Side-chain changes in an antibody Fv against a response regulator receiver domain

The starting design was an antibody Fv modelled against a response regulator receiver domain-containing protein, its light chain lying across two helices and its heavy chain reaching the neighbouring loops and strand.

Target: MAKEILLIDDDAITNFLNQNLIEQKIKGIPISIFYNGLEGLKYIKNNPDKHYIVFLDINMPVMNGWEFIEAVDSLTVETNVEIHVLTSSINPGDRERANGLPNVDSFIEKPLDELAMESFMVAKLKKPL

Starting design: VH: EVKLQESGAELVKPGASVKLSCKASGYTFTEDIIDWVKQRPGQGLEWIGNINTNSRYTNYNEKFKNKATLTVDTSSSTAYMQLSSLTSDDSAVYYCAREVTTRVGGYLVTEKFWGQGTSVTVSS VL: DIVMTQSQKFMSTSVGDRVSITCKASQNIFELLSWYQQKPGKSPKPLIYWTTRRATGVPDRFTGSRSGTDFTLTISNVQSEDLADYFCEQEFRLPNTFGAGTKLELK

Structure prediction before any mutation:
Amino acid sequence: MAKEILLIDDDAITNFLNQNLIEQKIKGIPISIFYNGLEGLKYIKNNPDKHYIVFLDINMPVMNGWEFIEAVDSLTVETNVEIHVLTSSINPGDRERANGLPNVDSFIEKPLDELAMESFMVAKLKKPL
Amino acid sequence: EVKLQESGAELVKPGASVKLSCKASGYTFTEDIIDWVKQRPGQGLEWIGNINTNSRYTNYNEKFKNKATLTVDTSSSTAYMQLSSLTSDDSAVYYCAREVTTRVGGYLVTEKFWGQGTSVTVSS
Amino acid sequence: DIVMTQSQKFMSTSVGDRVSITCKASQNIFELLSWYQQKPGKSPKPLIYWTTRRATGVPDRFTGSRSGTDFTLTISNVQSEDLADYFCEQEFRLPNTFGAGTKLELK
Repeated sequence: MAKEILLIDDDAITNFLNQNLIEQKIKGIPISIFYNGLEGLKYIKNNPDKHYIVFLDINMPVMNGWEFIEAVDSLTVETNVEIHVLTSSINPGDRERANGLPNVDSFIEKPLDELAMESFMVAKLKKPL
Repeated sequence: EVKLQESGAELVKPGASVKLSCKASGYTFTEDIIDWVKQRPGQGLEWIGNINTNSRYTNYNEKFKNKATLTVDTSSSTAYMQLSSLTSDDSAVYYCAREVTTRVGGYLVTEKFWGQGTSVTVSS
Repeated sequence: DIVMTQSQKFMSTSVGDRVSITCKASQNIFELLSWYQQKPGKSPKPLIYWTTRRATGVPDRFTGSRSGTDFTLTISNVQSEDLADYFCEQEFRLPNTFGAGTKLELK
């Protein structure tokens, strides 16, 4: 099953920086950028035959990250969607909320940097894909 | 400008098959979705299924999975729907609709365009 | 399957009026709701997608809104060319499903 990385964040500068970092660390996996949850959700529904690795901002217009998580969990299409929340929040409530959601695989504080990517890559090597 | 041109009206006998076409023009192919929709007077609109023109992935409404077959020929920008084992219940107008996704100012914009419809009449 | 209910089968109006056409989803469909206009013998014409976004070329007198699973198409300053059938479609969960339609009639 082909893999694809989705960067879902309403901040174009953040998406650009994250794309560049990920491309330096992970080769051969396409990256798509979406500026709200609804754009990302529509893309997944239209292309359900992939394994998606989603870096997901919470505060977004149209469909926020919490709504996206709920919508993906409610899909009837069998897709493999791995969700990593990527947020600026230092609110312990947001981390606790994400940890309580079974379809959220991790919670990462912004910015996405080399240390965060190294930790992510180590975890991915130990988990079946 | 995106245009969809559907094939002409069909008069067919019960038990036969028919293959309807939907030709797109006016843009360069990207990841596009073609939906097929049935409309009978008094019964409203029914979604038959769709096909991704790039990946060829298809979704069928369970009601139509043994009735309709969706294909695409990208070299001619034409989508096809074959309807098999026709009965009087298959008499309807059939629409194709094309969902086109483009990037405008860094955002994805999705638009849907409909063909004129193809009338299929199944008569004994 | 998700049922899309348009409880108003017919609505009478006059040119210049403001009308609201409703559509209720049987479960959460988030923002994945479209509105269409259809005239006799013609194909459906997209008006609104993603609940509030107007399709290309659609006048700003057409607006869409949502409250939970209740969706509304509002036509302000109705024109004679707006007399048609209007129906919704959800695209959240397969199979896509349509409302039965609301016919907007003069007077």

With each chain numbered sequentially, light-chain Phe30, Leu32, Trp50 and Phe92 covered a largely hydrophobic target surface that included Leu38, Leu41, Met63 and Ala71. Both chains formed salt bridges to target Lys42, and heavy-chain Ile33, Asn52 and Tyr57 met the target from Asn46 to Asp49. Every structure here, and every gain, loss or lack of effect, was computed rather than measured.

The first mutant was light-chain W50I, in CDR-L2, where the tryptophan rested on target Leu38 and Glu39. This change tended to worsen predicted binding severely. No reliable pose emerged, perhaps because isoleucine could not replace the broad face of the indole.

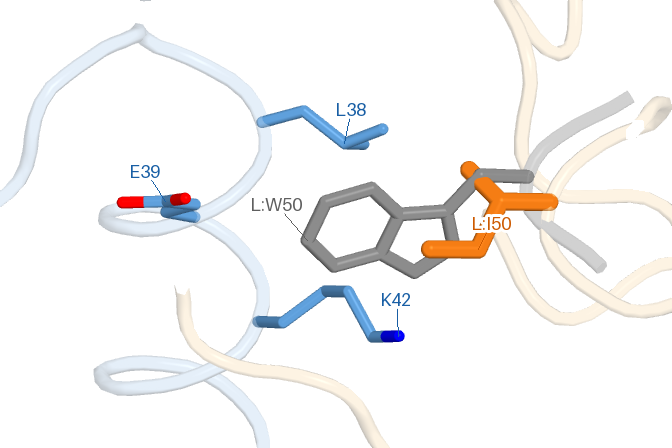
Light-chain W50I beside target Leu38, Glu39 and Lys42, with the old side chain gray, the new one orange and target residues blue. The close-ups each come from a single predicted structure, whose polar contacts are dashed; the description keeps to bonds found in a majority of the models.

Heavy-chain E99N replaced the CDR-H3 glutamate paired with target Lys42. When it came to this mutant, modelled binding got far worse. The Fv could not be placed with confidence, and the likely cost was the salt bridge, which a short, neutral amide cannot make.

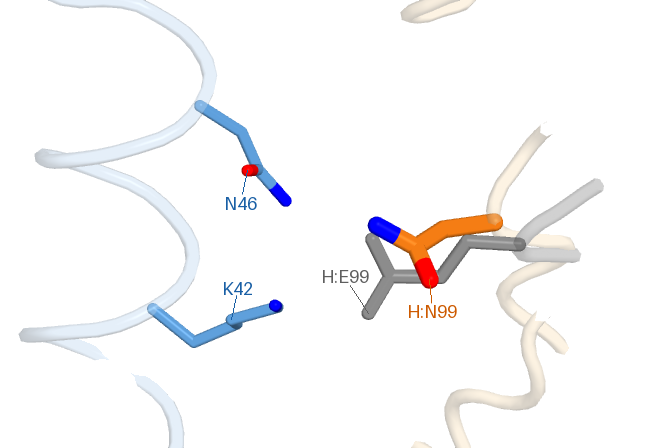
Heavy-chain E99N with target Lys42 and Asn46.

Light-chain E91D shortened a CDR-L3 acid that paired with target Lys42 and made a backbone hydrogen bond to Lys45. Given this change, the Fv was expected to bind better, and it became the baseline. Aspartate kept both interactions, and light-chain Leu32 gained contact with target Lys45, suggesting that the shorter acid allowed a closer fit.

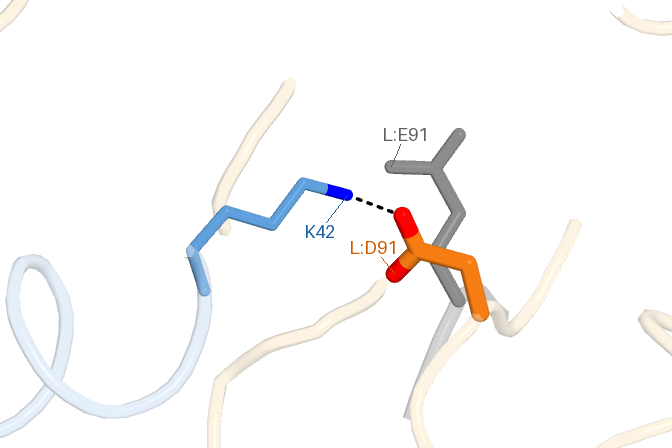
Light-chain E91D with target Lys42.

Light-chain L32I altered a CDR-L1 leucine lying against target Leu38, Lys42 and Lys45. Carrying it, the Fv was greatly impaired in predicted binding relative to the baseline. Isoleucine reached only Leu38, and light-chain Trp50 and Phe92 also lost contacts, although Phe30 picked up target Glu67. Branching nearer the backbone probably unsettled the surrounding packing.

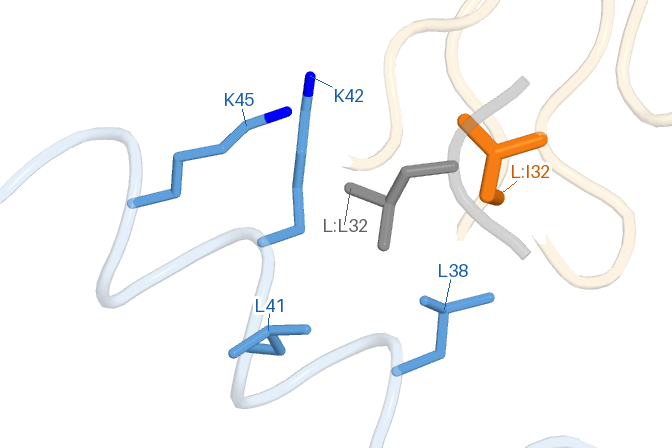
Light-chain L32I with target Leu38, Leu41, Lys42 and Lys45.

Consider light-chain F30G, which removed the CDR-L1 ring covering target Met63, Glu70 and Ala71. It weakened computed binding sharply. There was no dependable pose to inspect, but glycine presumably left that patch bare and may have loosened the loop.

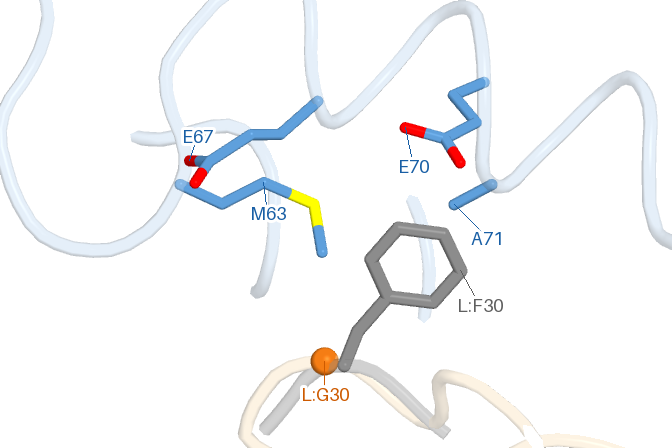
Light-chain F30G laid onto the earlier design's pose, with target Met63, Glu67, Glu70 and Ala71.

Light-chain L94Y changed a CDR-L3 leucine that had no consistent contact with the target. Here predicted binding got better, and the change joined E91D in the baseline. The tyrosine lay against target Lys45 and heavy-chain Arg103 gained a salt bridge to target Glu39, while light-chain Leu32 and Trp50 let go of Lys45 and Lys42, respectively. The ring's longer reach plausibly put an idle position to use.

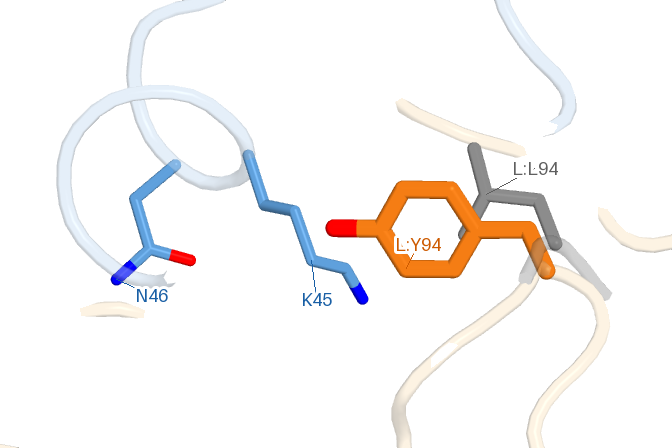
Light-chain L94Y with target Lys45 and Asn46.

Light-chain F30Y added a hydroxyl to the ring that now touched target Met63, Glu67, Glu70 and Ala71. Given tyrosine there, the Fv was expected to bind worse. The ring traded Glu70 and Ala71 for Leu38, and light-chain Phe92 also shifted toward Leu38, leaving Ala71 and Ser74. Accommodating the hydroxyl apparently cost more than a new salt bridge from light-chain Asp91 to target Lys45 returned.

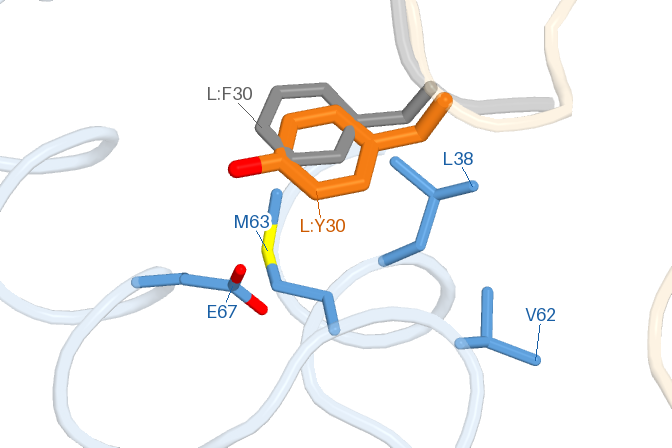
Light-chain F30Y, with the old binder laid onto the new pose, beside target Leu38, Val62, Met63 and Glu67.

Light-chain F30L/R93Q replaced that same phenylalanine along with a CDR-L3 arginine that touched target Thr76 and hydrogen-bonded to the Ser74 backbone. Carrying both, the Fv fell far below the baseline in modelled binding. It had no trustworthy pose, and this mutant alone could not apportion the blame.

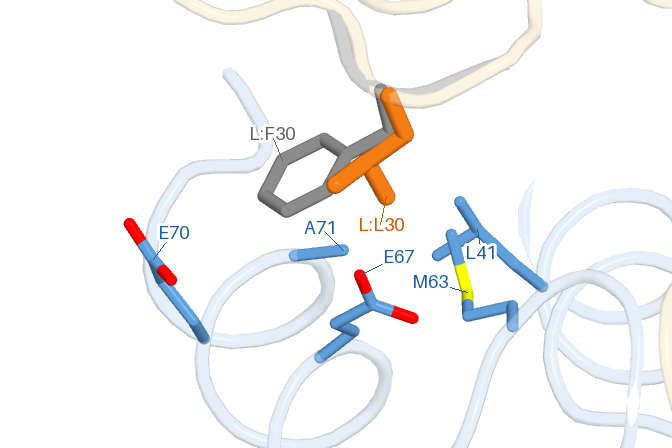
Light-chain F30L from the double mutant, laid onto the earlier design's pose, with target Leu41, Met63, Glu67, Glu70 and Ala71.

Take light-chain L32Y, which put a ring where leucine met target Leu38 and Lys42. It worsened predicted binding greatly and left no convincing pose. Together with L32I, this suggested a site fitted to leucine's shape, tolerating neither different branching nor extra bulk.

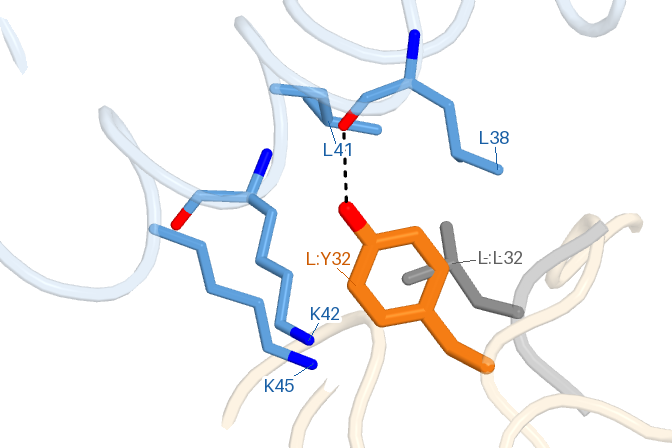
Light-chain L32Y with target Leu38, Leu41, Lys42 and Lys45.

Light-chain F30Q substituted an amide for the ring over target Met63, Glu67, Glu70 and Ala71. With glutamine, computed binding got much worse. The placement was uncertain, but a flexible polar side chain was probably a poor partner for the methionine and alanine.

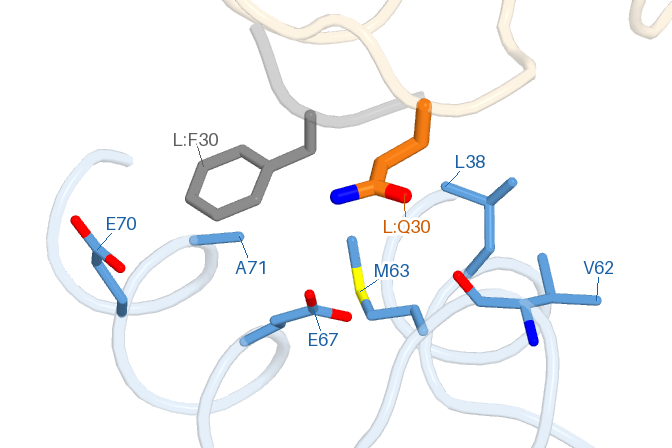
Light-chain F30Q with target Leu38, Val62, Met63, Glu67, Glu70 and Ala71.

Light-chain F30L was then made alone, over the same patch. Given leucine, the Fv was expected to bind far worse, and again no reliable pose was found. F30L therefore sufficed for a large loss without R93Q. Hydrophobicity alone seemed insufficient without phenylalanine's size and flat face.

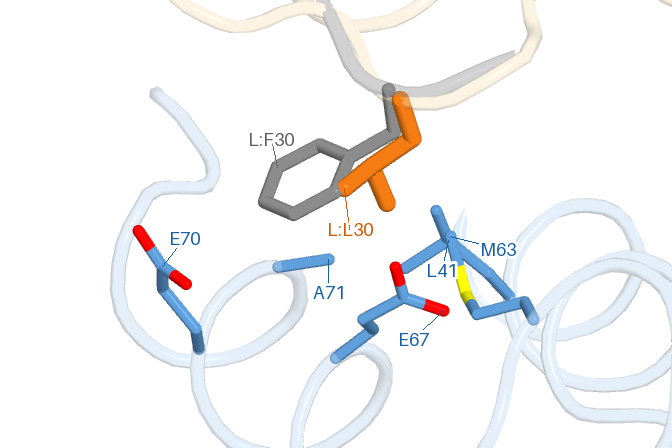
Light-chain F30L laid onto the earlier design's pose, with target Leu41, Met63, Glu67, Glu70 and Ala71.

The next mutant was heavy-chain L108W/light-chain Y94E. The CDR-H3 leucine touched target Phe34 and Glu39, with a backbone hydrogen bond to the latter, and the tyrosine lay on Lys45. Carrying the pair, the Fv was severely impaired in predicted binding. Tryptophan preserved leucine's contacts, but glutamate only grazed Lys45. Heavy-chain Arg103 lost its salt bridge to target Glu39, and light-chain Leu32 lost target Lys42. Either the missing tyrosine or the added bulk could have been responsible.

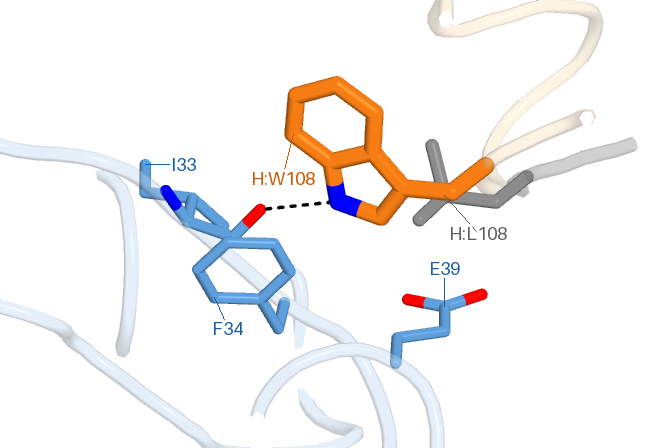
Heavy-chain L108W with target Ile33, Phe34 and Glu39.

Consider heavy-chain Y57F, which took the hydroxyl off a CDR-H2 ring resting on target Pro48 and Asp49. It left modelled binding about the same and was not kept. Phenylalanine held Pro48 and exchanged Asp49 for Val77, so the hydroxyl appeared dispensable.

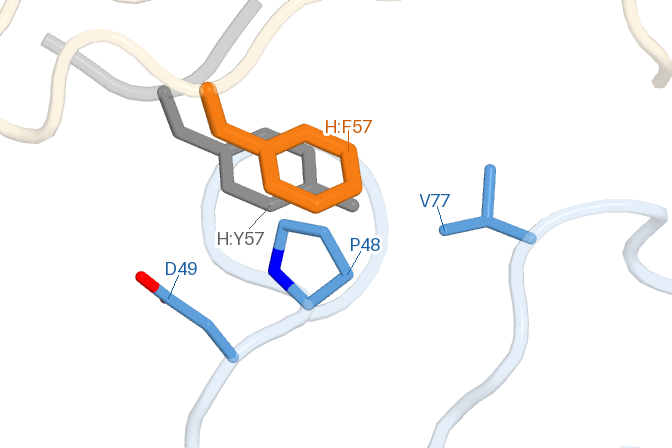
Heavy-chain Y57F with target Pro48, Asp49 and Val77.

Heavy-chain Y107H/T110E altered CDR-H3, where the tyrosine only brushed target Tyr35 and Glu39 and the threonine made no lasting contact. When it came to this pair, predicted binding got better, and both entered the baseline. Histidine settled against Tyr35 and hydrogen-bonded to Glu39, while glutamate formed a salt bridge with Lys42. Among other shifts, light-chain Tyr94 gained a hydrogen bond to target Lys45, and heavy-chain Arg103 lost its bridge to Glu39. Better pairing with the target's charges probably helped, though neither change was tested alone.

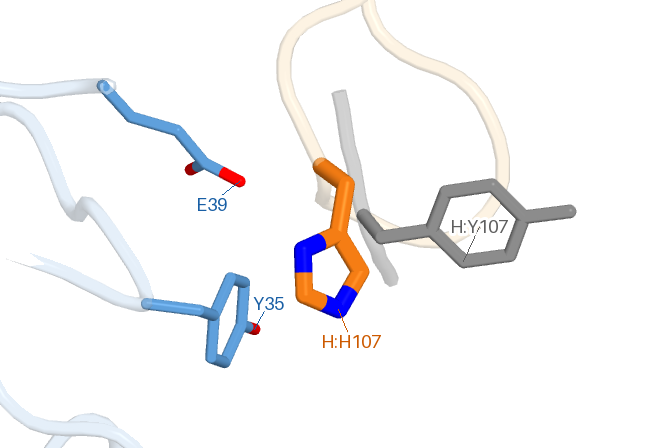
Heavy-chain Y107H with target Tyr35 and Glu39.

Light-chain R93N replaced the arginine hydrogen-bonded to the backbone of target Ser74. Given asparagine, the Fv was expected to bind much as before, and the baseline stood. Asparagine kept that bond and added contacts with Leu75 and Thr76, but light-chain Tyr94 and Phe30 lost some of theirs, which may have cancelled the gain.

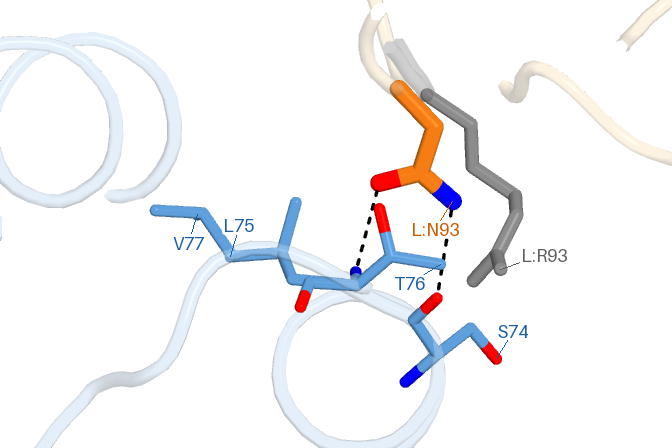
Light-chain R93N with target Ser74, Leu75, Thr76 and Val77.

Light-chain T51A trimmed a CDR-L2 threonine with no persistent target contact. Carrying it, the Fv was essentially unchanged in computed binding, and threonine stayed. Alanine did not engage the target either, consistent with a position outside the interface.

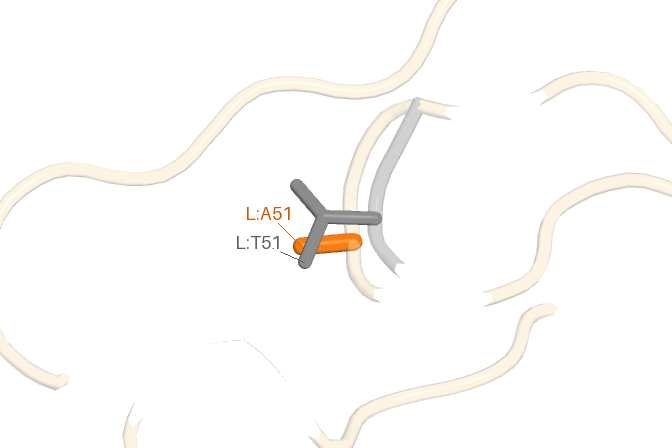
Light-chain T51A, with no target residue near enough to draw.

The best design combined light-chain E91D/L94Y with heavy-chain Y107H/T110E. It was predicted to bind far better than the start, with a confidently modelled interface.

Final design: VH: EVKLQESGAELVKPGASVKLSCKASGYTFTEDIIDWVKQRPGQGLEWIGNINTNSRYTNYNEKFKNKATLTVDTSSSTAYMQLSSLTSDDSAVYYCAREVTTRVGGHLVEEKFWGQGTSVTVSS VL: DIVMTQSQKFMSTSVGDRVSITCKASQNIFELLSWYQQKPGKSPKPLIYWTTRRATGVPDRFTGSRSGTDFTLTISNVQSEDLADYFCEQDFRYPNTFGAGTKLELK

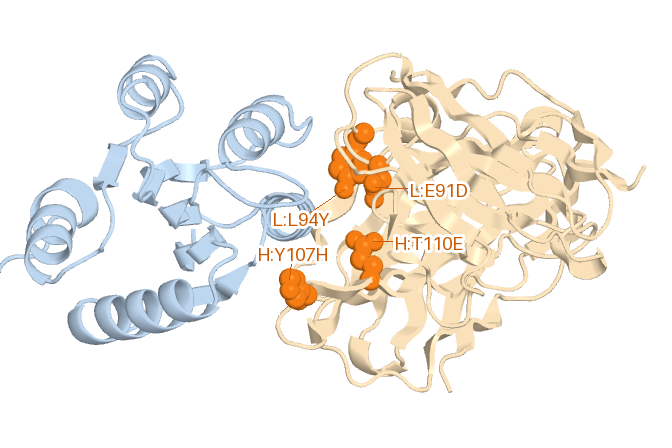
The whole final complex, with the target pale blue, the binder pale orange and side chains that differ from the start as orange spheres.

The predictions favored acids around target Lys42, supplied by heavy-chain Glu99 and Glu110 and light-chain Asp91, where the shorter acid did better. On the hydrophobic helical surface they favored light-chain Phe30, Leu32 and Trp50, alongside Phe92, which was never varied. Light-chain Tyr94 suited target Lys45, and heavy-chain His107 met Tyr35 and Glu39, although its benefit was seen only together with Glu110.

Heavy-chain position 57 and light-chain positions 51 and 93 tolerated the single changes tried. The things to avoid, by these predictions, were neutralizing heavy-chain Glu99, shrinking light-chain Trp50, reshaping light-chain Leu32, combining heavy-chain L108W with light-chain Y94E, and replacing light-chain Phe30, even with tyrosine.